A site that mixes aromatic rings, aliphatic side chains, acidic groups and exposed peptide backbone poses a double problem: a binder must cover the nonpolar surfaces while supplying partners for the polar groups it shields from water. Here the site belonged to the EndoU nuclease of Pseudarcicella hirudinis, and the binder was an antibody Fv. All structures and changes in binding described below were computed, and none was measured.

Target sequence: MEHIVSGHMNGGSRVSSLKSLFPDYMSERQVNSAIRNAYKNVTEKLQTQGDRILLRGTTDSGLNIEMWLNTNTKTIETAYPIY

Starting antibody: VH: QVQLQESGPGLVAPSQSLSITCTVSGFSLTSSHINWVRQPPGKGLEWLGMIASNGDTLYNSALKSRLSISKDNSKSQVFLKMNSLHTDDTARYYCARLENNTFDYWGQGTTVTVSS VL: DIVLTQSPASLSASVGETVTITCRASGNMYGVVAWYQQKQGKSPQLLVYYANTLADGVPSRFSGSGSGTQYSLKINSLQPDDFGSYYCQHMVYPRTFGGGTKLEIK

Modelled complex:
């Protein structure tokens, strides 16, 4: 779990790409931290589309995040806040 | 039965402040997120900001220095305040409920005209 | 902030025609895009969300598509009730709307 998020979140261009889906006051580091935190707290598997699983988790601060996990690459391909 | 209704001042002078109240019914503000959207006459929609169920706020970055959103959960009311009005702030102002990142219910909107 | 550019700004079409409205974003939206319809004097109504999912009660002649920075709304076999304005929207912060497309009867 931490390996999947860490392997994808550490310094990669994907983390920078996902920042555009989060509030502008959040730095890349804060976005990465929020995604990892929500992934540790995943409560729901919402949908499966082929090799991709839609997950929902909540950060310690209460931010709900939906994440698309690619089970083949073991990476989070996209994540965004959900209200 | 879900309803939202905006109530505002109608006409306001430039440089003054705008206050609009969104009164909701059929759901609780403690489990919902309320957004404000405006539309100048003959123009498109502009998101202004949101107050989440827990009271956290998020604002349109271009307007955030002039905006304040608050609520009173017990009165089922959400408040929009905008300072330092310009004539460009003339618009129909909507409140809308956010569900699954979509605006599923809207008020009818209230027109605010900023004019001398 | 993401800027959304809709085209065309206005469109005239006849009942029974098929039209396509486009939305181009200044950055990748990852399919997190909605489409709203607004009839004259009314509040907006949701048509499509997450690029291609129809909202409840929306006729199947509406469809959404796209990825990355380019998205489209297609309306097959236009009906009289379809005339009005259409807006794309980035569904997450900064929740930006496109400039709109006014669809008029020819």
């Amino acid at each position: 779990m931490e390996h999947i998020v860490s392997g994808h979140m550490n310094g990669g261009s994907r983390v920078s790409s996902l920042k555009s889906l989060f509030p502008d006051y959040m730095s890349e580091r804060q976005v990465n931290s929020a995604i990892r935190n929500a992934y540790k707290n995943v409560t729901e598997k919402l949908q499966t589309q082929g090799d991709r699983i839609l997950l929902r988790g909540t950060t310690d601060s209460g931010l709900n995040i939906e994440m698309w996990l690619n089970t083949n690459t073991k990476t989070i391909e996209t994540a965004y806040p959900i209200y | 039965q879900v309803q939202l209704q905006e109530s505002g001042p109608g006409l306001v002078a430039p440089s003054q402040s705008l206050s609009i109240t969104c009164t909701v019914s059929g759901f609780s503000l403690t489990s919902s997120h309320i957004n404000w959207v405006r539309q100048p006459p003959g123009k498109g929609l502009e998101w202004l900001g949101m107050i989440a169920s827990n009271g956290d706020t998020l604002y349109n970055s271009a307007l955030k220095s002039r905006l304040s959103i608050s609520k009173d959960n017990s009165k089922s009311q959400v408040f929009l305040k905008m300072n330092s009005l310009h004539t460009d702030d003339t618009a129909r102002y909507y409140c809308a409920r956010l569900e699954n990142n979509t605006f599923d219910y809207w008020g009818q909107g209230t027109t605010v005209t900023v004019s001398s | 902030d993401i800027v959304l550019t809709q085209s065309p700004a206005s469109l005239s079409a006849s009942v029974g025609e098929t039209v396509t409205i486009t939305c181009r974003a200044s950055g990748n939206m990852y399919g997190v895009v909605a489409w709203y319809q607004q009839k004259q004097g009314k509040s907006p109504q949701l048509l499509v969300y997450y690029a291609n999912t129809l909202a409840d009660g929306v006729p199947s002649r509406f469809s959404g598509s796209g990825s990355g920075t380019q998205y489209s709304l297609k309306i097959n076999s236009l009906q009289p009730d379809d005339f009005g304005s259409y807006y794309c929207q980035h569904m997450v912060y900064p929740r930006t709307f496109g400039g709109g497309t006014k669809l008029e009867i020819k």

Heavy and light chain residues carry the prefixes H: and L:, while target residues have none. Numbering is sequential along each chain and follows no antibody scheme.

At the start, H:H33, H:M50 and H:L98 gathered around the target's terminal Y83, while H:N100 and H:N101 hydrogen-bonded to its backbone. L:V32, L:Y50 and L:V92 covered Y80, and L:Y93 lay along the loop from F22 to D24. Each round modified the working design, meaning the best so far, and was compared with it.

## Round 1: CDR-H2 and CDR-H3

H:A52I+H:D56E+H:N100R was predicted to strengthen binding and became the working design. H:A52 had lacked a stable contact, whereas the larger isoleucine reached Y83. Neither acid at H:56 engaged the target steadily, and H:R100 preserved the backbone hydrogen bond to Y83. Elsewhere, L:Y30 gained packing against T78 and lost its bond to the S17 backbone. Extra nonpolar cover for Y83 plausibly helped, but no substitution was tested separately.

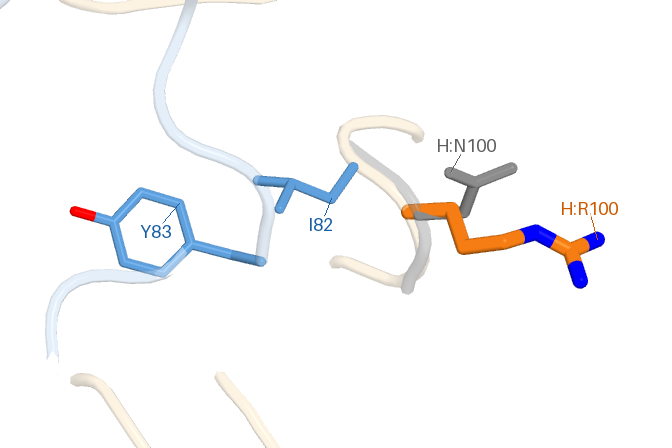
H:N100R beside I82 and Y83, with the old side chain in gray, the new one in orange and target residues in blue. In every panel, a dashed line is a polar contact in that particular model; the text goes by what most predictions agree on, which may be fewer bonds.

## Round 2: Rings in three loops

With H:L98W+L:Y30H+L:Y93W, predicted binding was far weaker. H:L98 had rested against Y83, L:Y30 had bonded to S17 and touched L21 and T78, and L:Y93 had covered P23 and D24 while bonding to the latter. The variant could not be placed reliably, so its contacts were unknown. The tryptophans may have been too bulky, although the histidine could also have contributed.

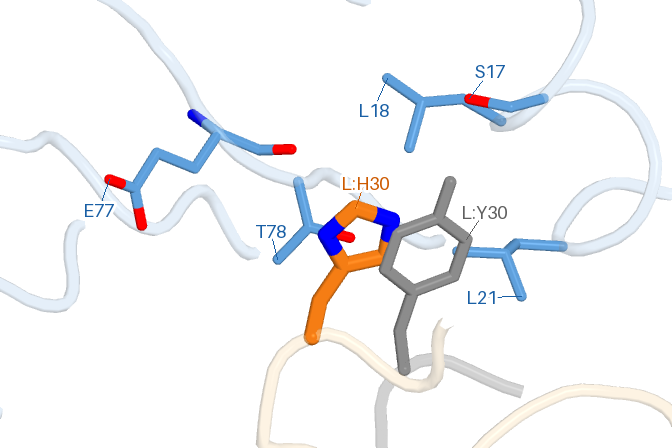
L:Y30H near S17, L18, L21, E77 and T78.

## Round 3: CDR-H3 and CDR-L3

H:N101R+L:H90Q+L:Y93V was predicted to be severely damaging. The amide of H:N101 had bonded to the backbone of P81 and Y83, and the residue had packed against I82, while L:H90 had only grazed S20 and L21. No trustworthy complex emerged. Arginine could hardly copy a short amide's geometry, and valine lacked the ring and hydroxyl that L:Y93 had offered P23 and D24, so either change might have mattered.

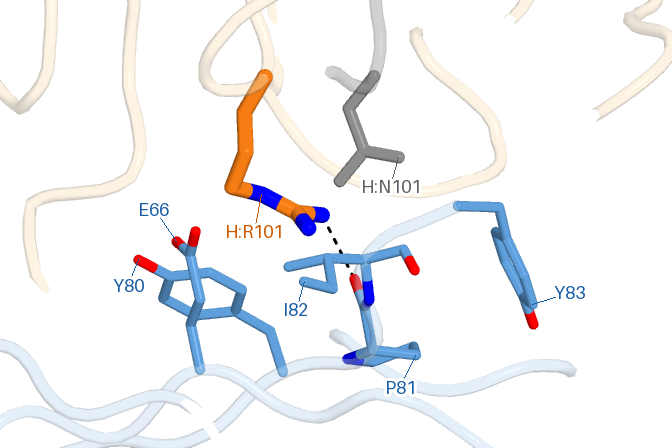
H:N101R with E66 and the stretch from Y80 to Y83.

## Round 4: An amide in CDR-L1

The single substitution L:V32Q was predicted to weaken binding. Valine had packed against Y80; glutamine still did so and added a hydrogen bond to it. A new bond need not be a net gain, because an amide must give up water and a flexible side chain must settle into place. Those costs may have outweighed the benefit here.

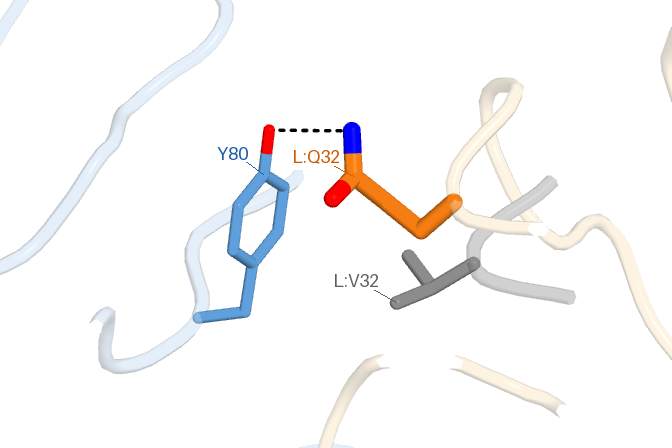
L:V32Q next to Y80.

## Round 5: Proline, aspartate and tryptophan

For H:L98P+H:E99D+L:Y93W, predicted binding was much weaker. Proline still touched Y83, aspartate lost the faint contact of H:E99 with it, and tryptophan kept the contacts of L:Y93 while adding F22. H:R100 gained a salt bridge to E66 but lost its backbone bond to Y83. That exchange suggested a distorted CDR-H3, perhaps through proline's restricted backbone, though the cause was not isolated.

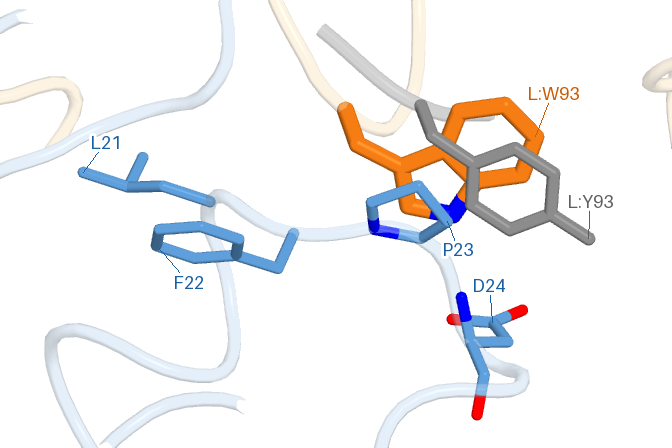
L:Y93W alongside L21, F22, P23 and D24.

## Round 6: Aromatics in CDR-H3 and CDR-L3

H:L98W+H:R100W+L:H90F was predicted to weaken binding greatly. H:L98 and H:R100 had held Y83 through packing and backbone bonding respectively, while L:H90 had been marginal to the interface. The variant's placement was too uncertain to reveal new contacts. Two indole rings so close together in CDR-H3 may have crowded the space around Y83.

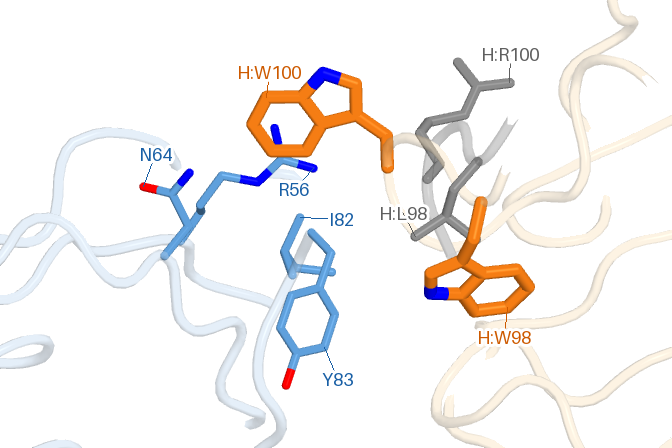
H:R100W and H:L98W with R56, N64, I82 and Y83.

## Round 7: Histidine at H:101

When H:N101H was made alone, predicted binding was far weaker. Asparagine had bonded to the backbone of P81 and Y83 and lain against I82; with histidine, no dependable binding arrangement was found. Imidazole can also donate and accept hydrogen bonds, so the result suggested that this position required the size and geometry of the small amide as well as its polarity.

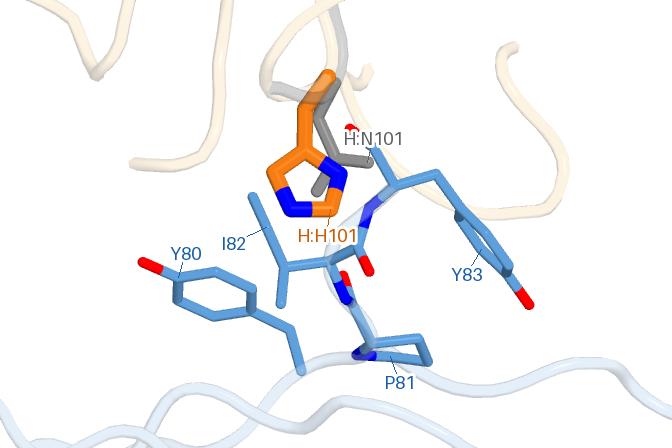
H:N101H, overlaid on the earlier design's pose, beside Y80, P81, I82 and Y83.

## Round 8: An acid and larger rings

H:N101E+L:Y50W+L:V92Y was predicted to be highly damaging. L:Y50 in CDR-L2 and L:V92 in CDR-L3 had both leaned on Y80, the valine also meeting L21. The new contacts could not be established. Glutamate lacked the side-chain donor that asparagine had offered the target backbone, a plausible liability, and the larger aromatics may also have crowded Y80.

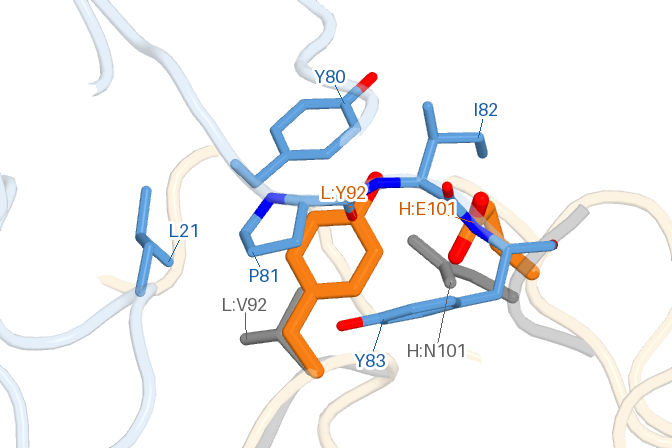
L:V92Y and H:N101E, overlaid on the earlier design's pose, with L21 and Y80 through Y83.

## Round 9: Methionine in CDR-L1

L:Y30M made predicted binding weaker. Tyrosine had hydrogen-bonded to S17 and packed against L21 and T78. Methionine retained that packing and extended it to S17 and L18, but formed no hydrogen bond. Touching more residues with a flexible chain apparently did not compensate for losing a rigid ring and its polar tip.

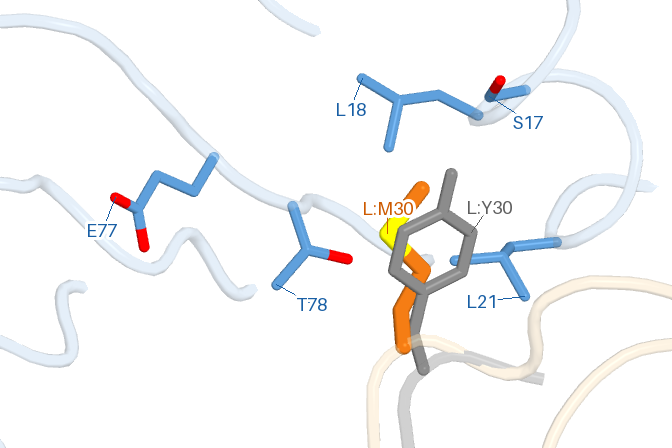
L:Y30M among S17, L18, L21, E77 and T78.

## Round 10: Smaller light chain residues

The combination L:Y30M+L:V32A+L:Y50H was predicted to weaken binding sharply. Besides repeating the methionine substitution, it shrank L:V32 and L:Y50, both of which had covered Y80. Reduced cover for that ring could explain why the setback exceeded that of methionine alone, but there was no reliable structure to confirm it.

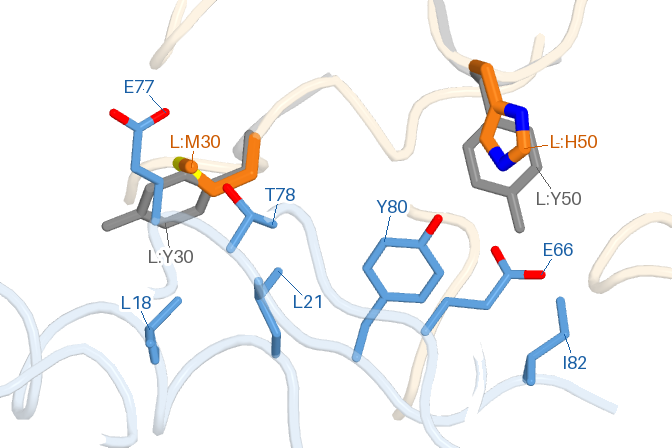
L:Y30M and L:Y50H, overlaid on the earlier design's pose, near L21, E66, T78 and Y80.

## Round 11: Substitutions across both chains

Predicted binding of H:M50I+H:R100Y+L:Y30R was much weaker. H:M50 in CDR-H2 had packed against Y83, H:R100 had bonded to its backbone, and L:Y30 had spanned S17, L21 and T78. How the variant sat remained unresolved. A branched isoleucine might have fitted Y83 poorly, and a charge beside L21 might have been costly, but the effects could not be separated.

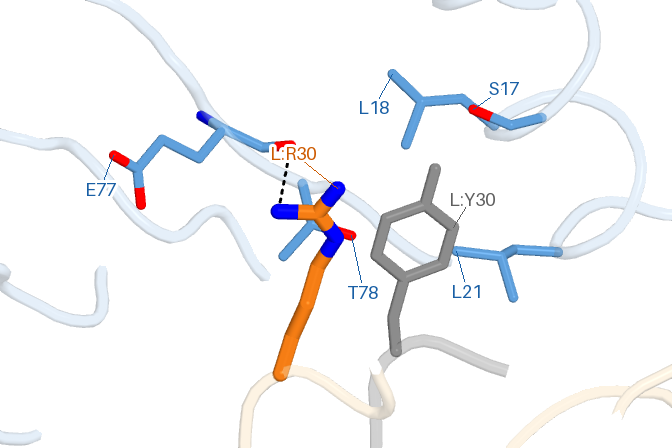
L:Y30R with S17, L18, L21, E77 and T78.

## Round 12: Phenylalanines and a lysine

H:L58F+H:R100K+L:V32F was predicted to be very damaging. H:L58 in CDR-H2 had touched Y25, and L:V32 had touched Y80; the replacements could not be located with confidence. Lysine conserved the charge at H:100, where the contact had run through the backbone, so the added bulk of the phenylalanines seemed the likelier, though unproven, cause.

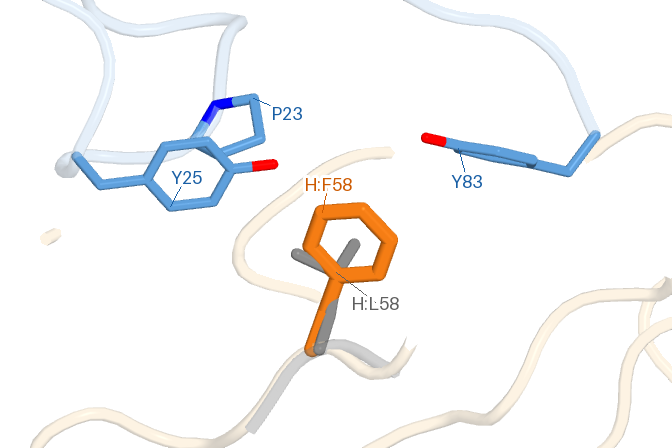
H:L58F, overlaid on the earlier design's pose, near P23, Y25 and Y83.

## Round 13: Tyrosine in CDR-L3

L:R95Y was predicted to be advantageous and joined the working design. Arginine and tyrosine alike only brushed Y83, while on the other chain H:E56 gained a hydrogen bond to Y25. The direct contacts did not explain the gain. Exchanging a flexible cation for a neutral ring may have adjusted how the neighbouring loops sat.

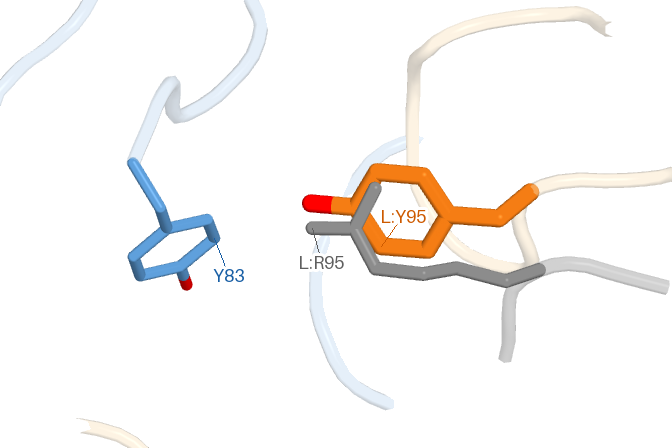
L:R95Y near Y83.

## Round 14: Glutamine in a new background

L:V32Q, now made alongside L:Y95, was again predicted to weaken binding. Glutamine kept valine's packing against Y80 and added a hydrogen bond, as before. L:Y30 also gained a bond to E77, while L:Y50 lost one to E66. Agreement across both backgrounds supported the inference that compact, nonpolar valine suited this spot better than a longer amide.

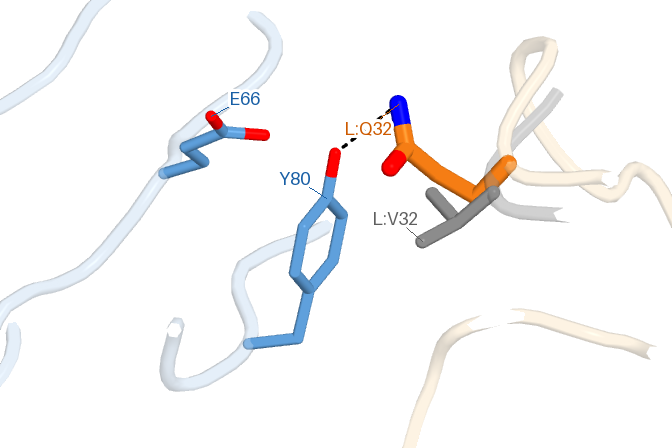
L:V32Q with E66 and Y80.

## Round 15: CDR-H3 and CDR-L1

H:N101Y+L:Y30S+L:V32I left predicted binding far weaker. In the working design, H:N101 had packed against I82 and shared a backbone bond with Y83, L:Y30 had rested on T78, and L:V32 on Y80. No credible placement was obtained for the variant. The result matched earlier replacements of H:N101, although losing the ring at L:30 or enlarging L:32 could also have counted.

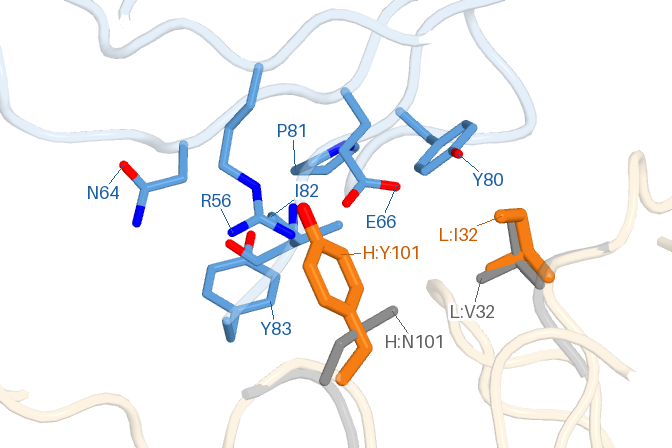
H:N101Y and L:V32I, overlaid on the earlier design's pose, with R56, N64, E66 and Y80 through Y83.

## Round 16: Glycine added and removed

H:L58G+L:G31I+L:T53N was predicted to strengthen binding and was carried forward. L:G31 in CDR-L1 had made no lasting contact, but isoleucine reached Q49 and W68. Glycine at H:58 gave up leucine's packing against P23 and merely skimmed D24, while neither residue at L:53 engaged the target steadily. H:I52 and H:E56 now packed against Y25, the glutamate losing its hydrogen bond there, and L:Y30 bonded to E77. Both the new nonpolar contact and the rearrangement around Y25 may have helped, but their shares were unknown.

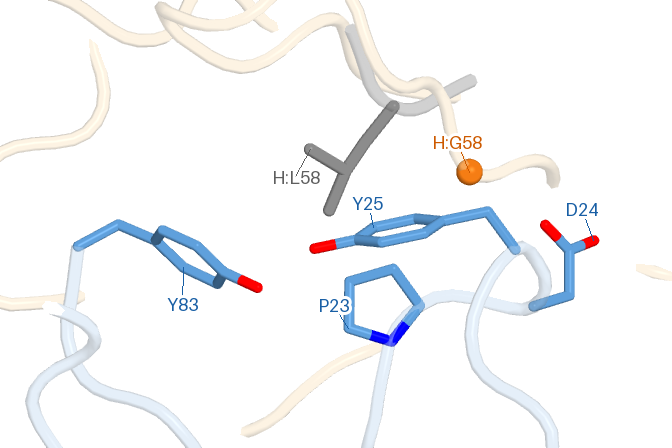
H:L58G beside P23, D24, Y25 and Y83.

## The resulting design

The best design carried H:A52I+H:D56E+H:L58G+H:N100R+L:G31I+L:T53N+L:R95Y, and its predicted binding was far stronger than that of the starting antibody.

Final sequence: VH: QVQLQESGPGLVAPSQSLSITCTVSGFSLTSSHINWVRQPPGKGLEWLGMIISNGETGYNSALKSRLSISKDNSKSQVFLKMNSLHTDDTARYYCARLERNTFDYWGQGTTVTVSS VL: DIVLTQSPASLSASVGETVTITCRASGNMYIVVAWYQQKQGKSPQLLVYYANNLADGVPSRFSGSGSGTQYSLKINSLQPDDFGSYYCQHMVYPYTFGGGTKLEIK

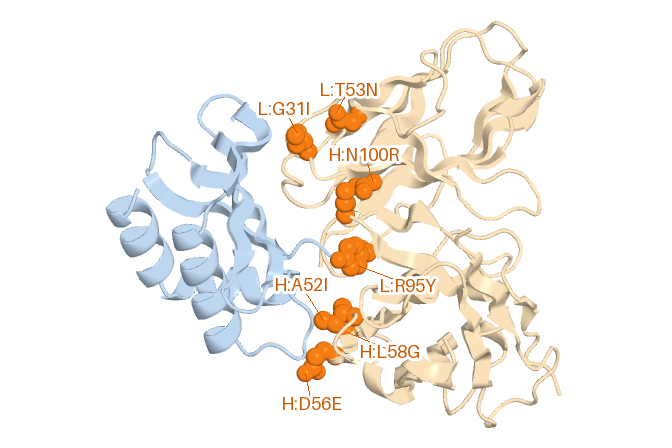
The whole final complex, with the target pale blue, the binder pale orange and side chains that differ from the start as orange spheres.

The predictions favored a binder that enclosed Y83 and paired with its backbone. In the confidently modelled final complex, the ring of H:H33 and the nonpolar H:M50, H:I52 and H:L98 provided the enclosure, while H:R100 and H:N101 supplied hydrogen bonds. The small amide at H:101 was the clearest preference: every variant lacking it had far weaker predicted binding, including the single change to histidine.

On the light chain, the predictions favored compact valines at L:32 and L:92 against Y80, tyrosine at L:30 against W68, E77 and T78, and tyrosine over arginine at L:95. L:I31 extended the nonpolar surface to W68, and L:Y93 covered L21 through P23. Target acids found partners in L:Y50, hydrogen-bonded to E66, and framework H:K64, salt-bridged to D24.

The predictions argued against replacing H:N101, putting glutamine at L:32 or trading L:Y30 for methionine. Less certainly, since these changes came only in combinations, they disfavored proline at H:98 and bulkier aromatics at positions already packed against Y80 or Y83. An added contact or hydrogen bond was not by itself a sign of stronger predicted binding.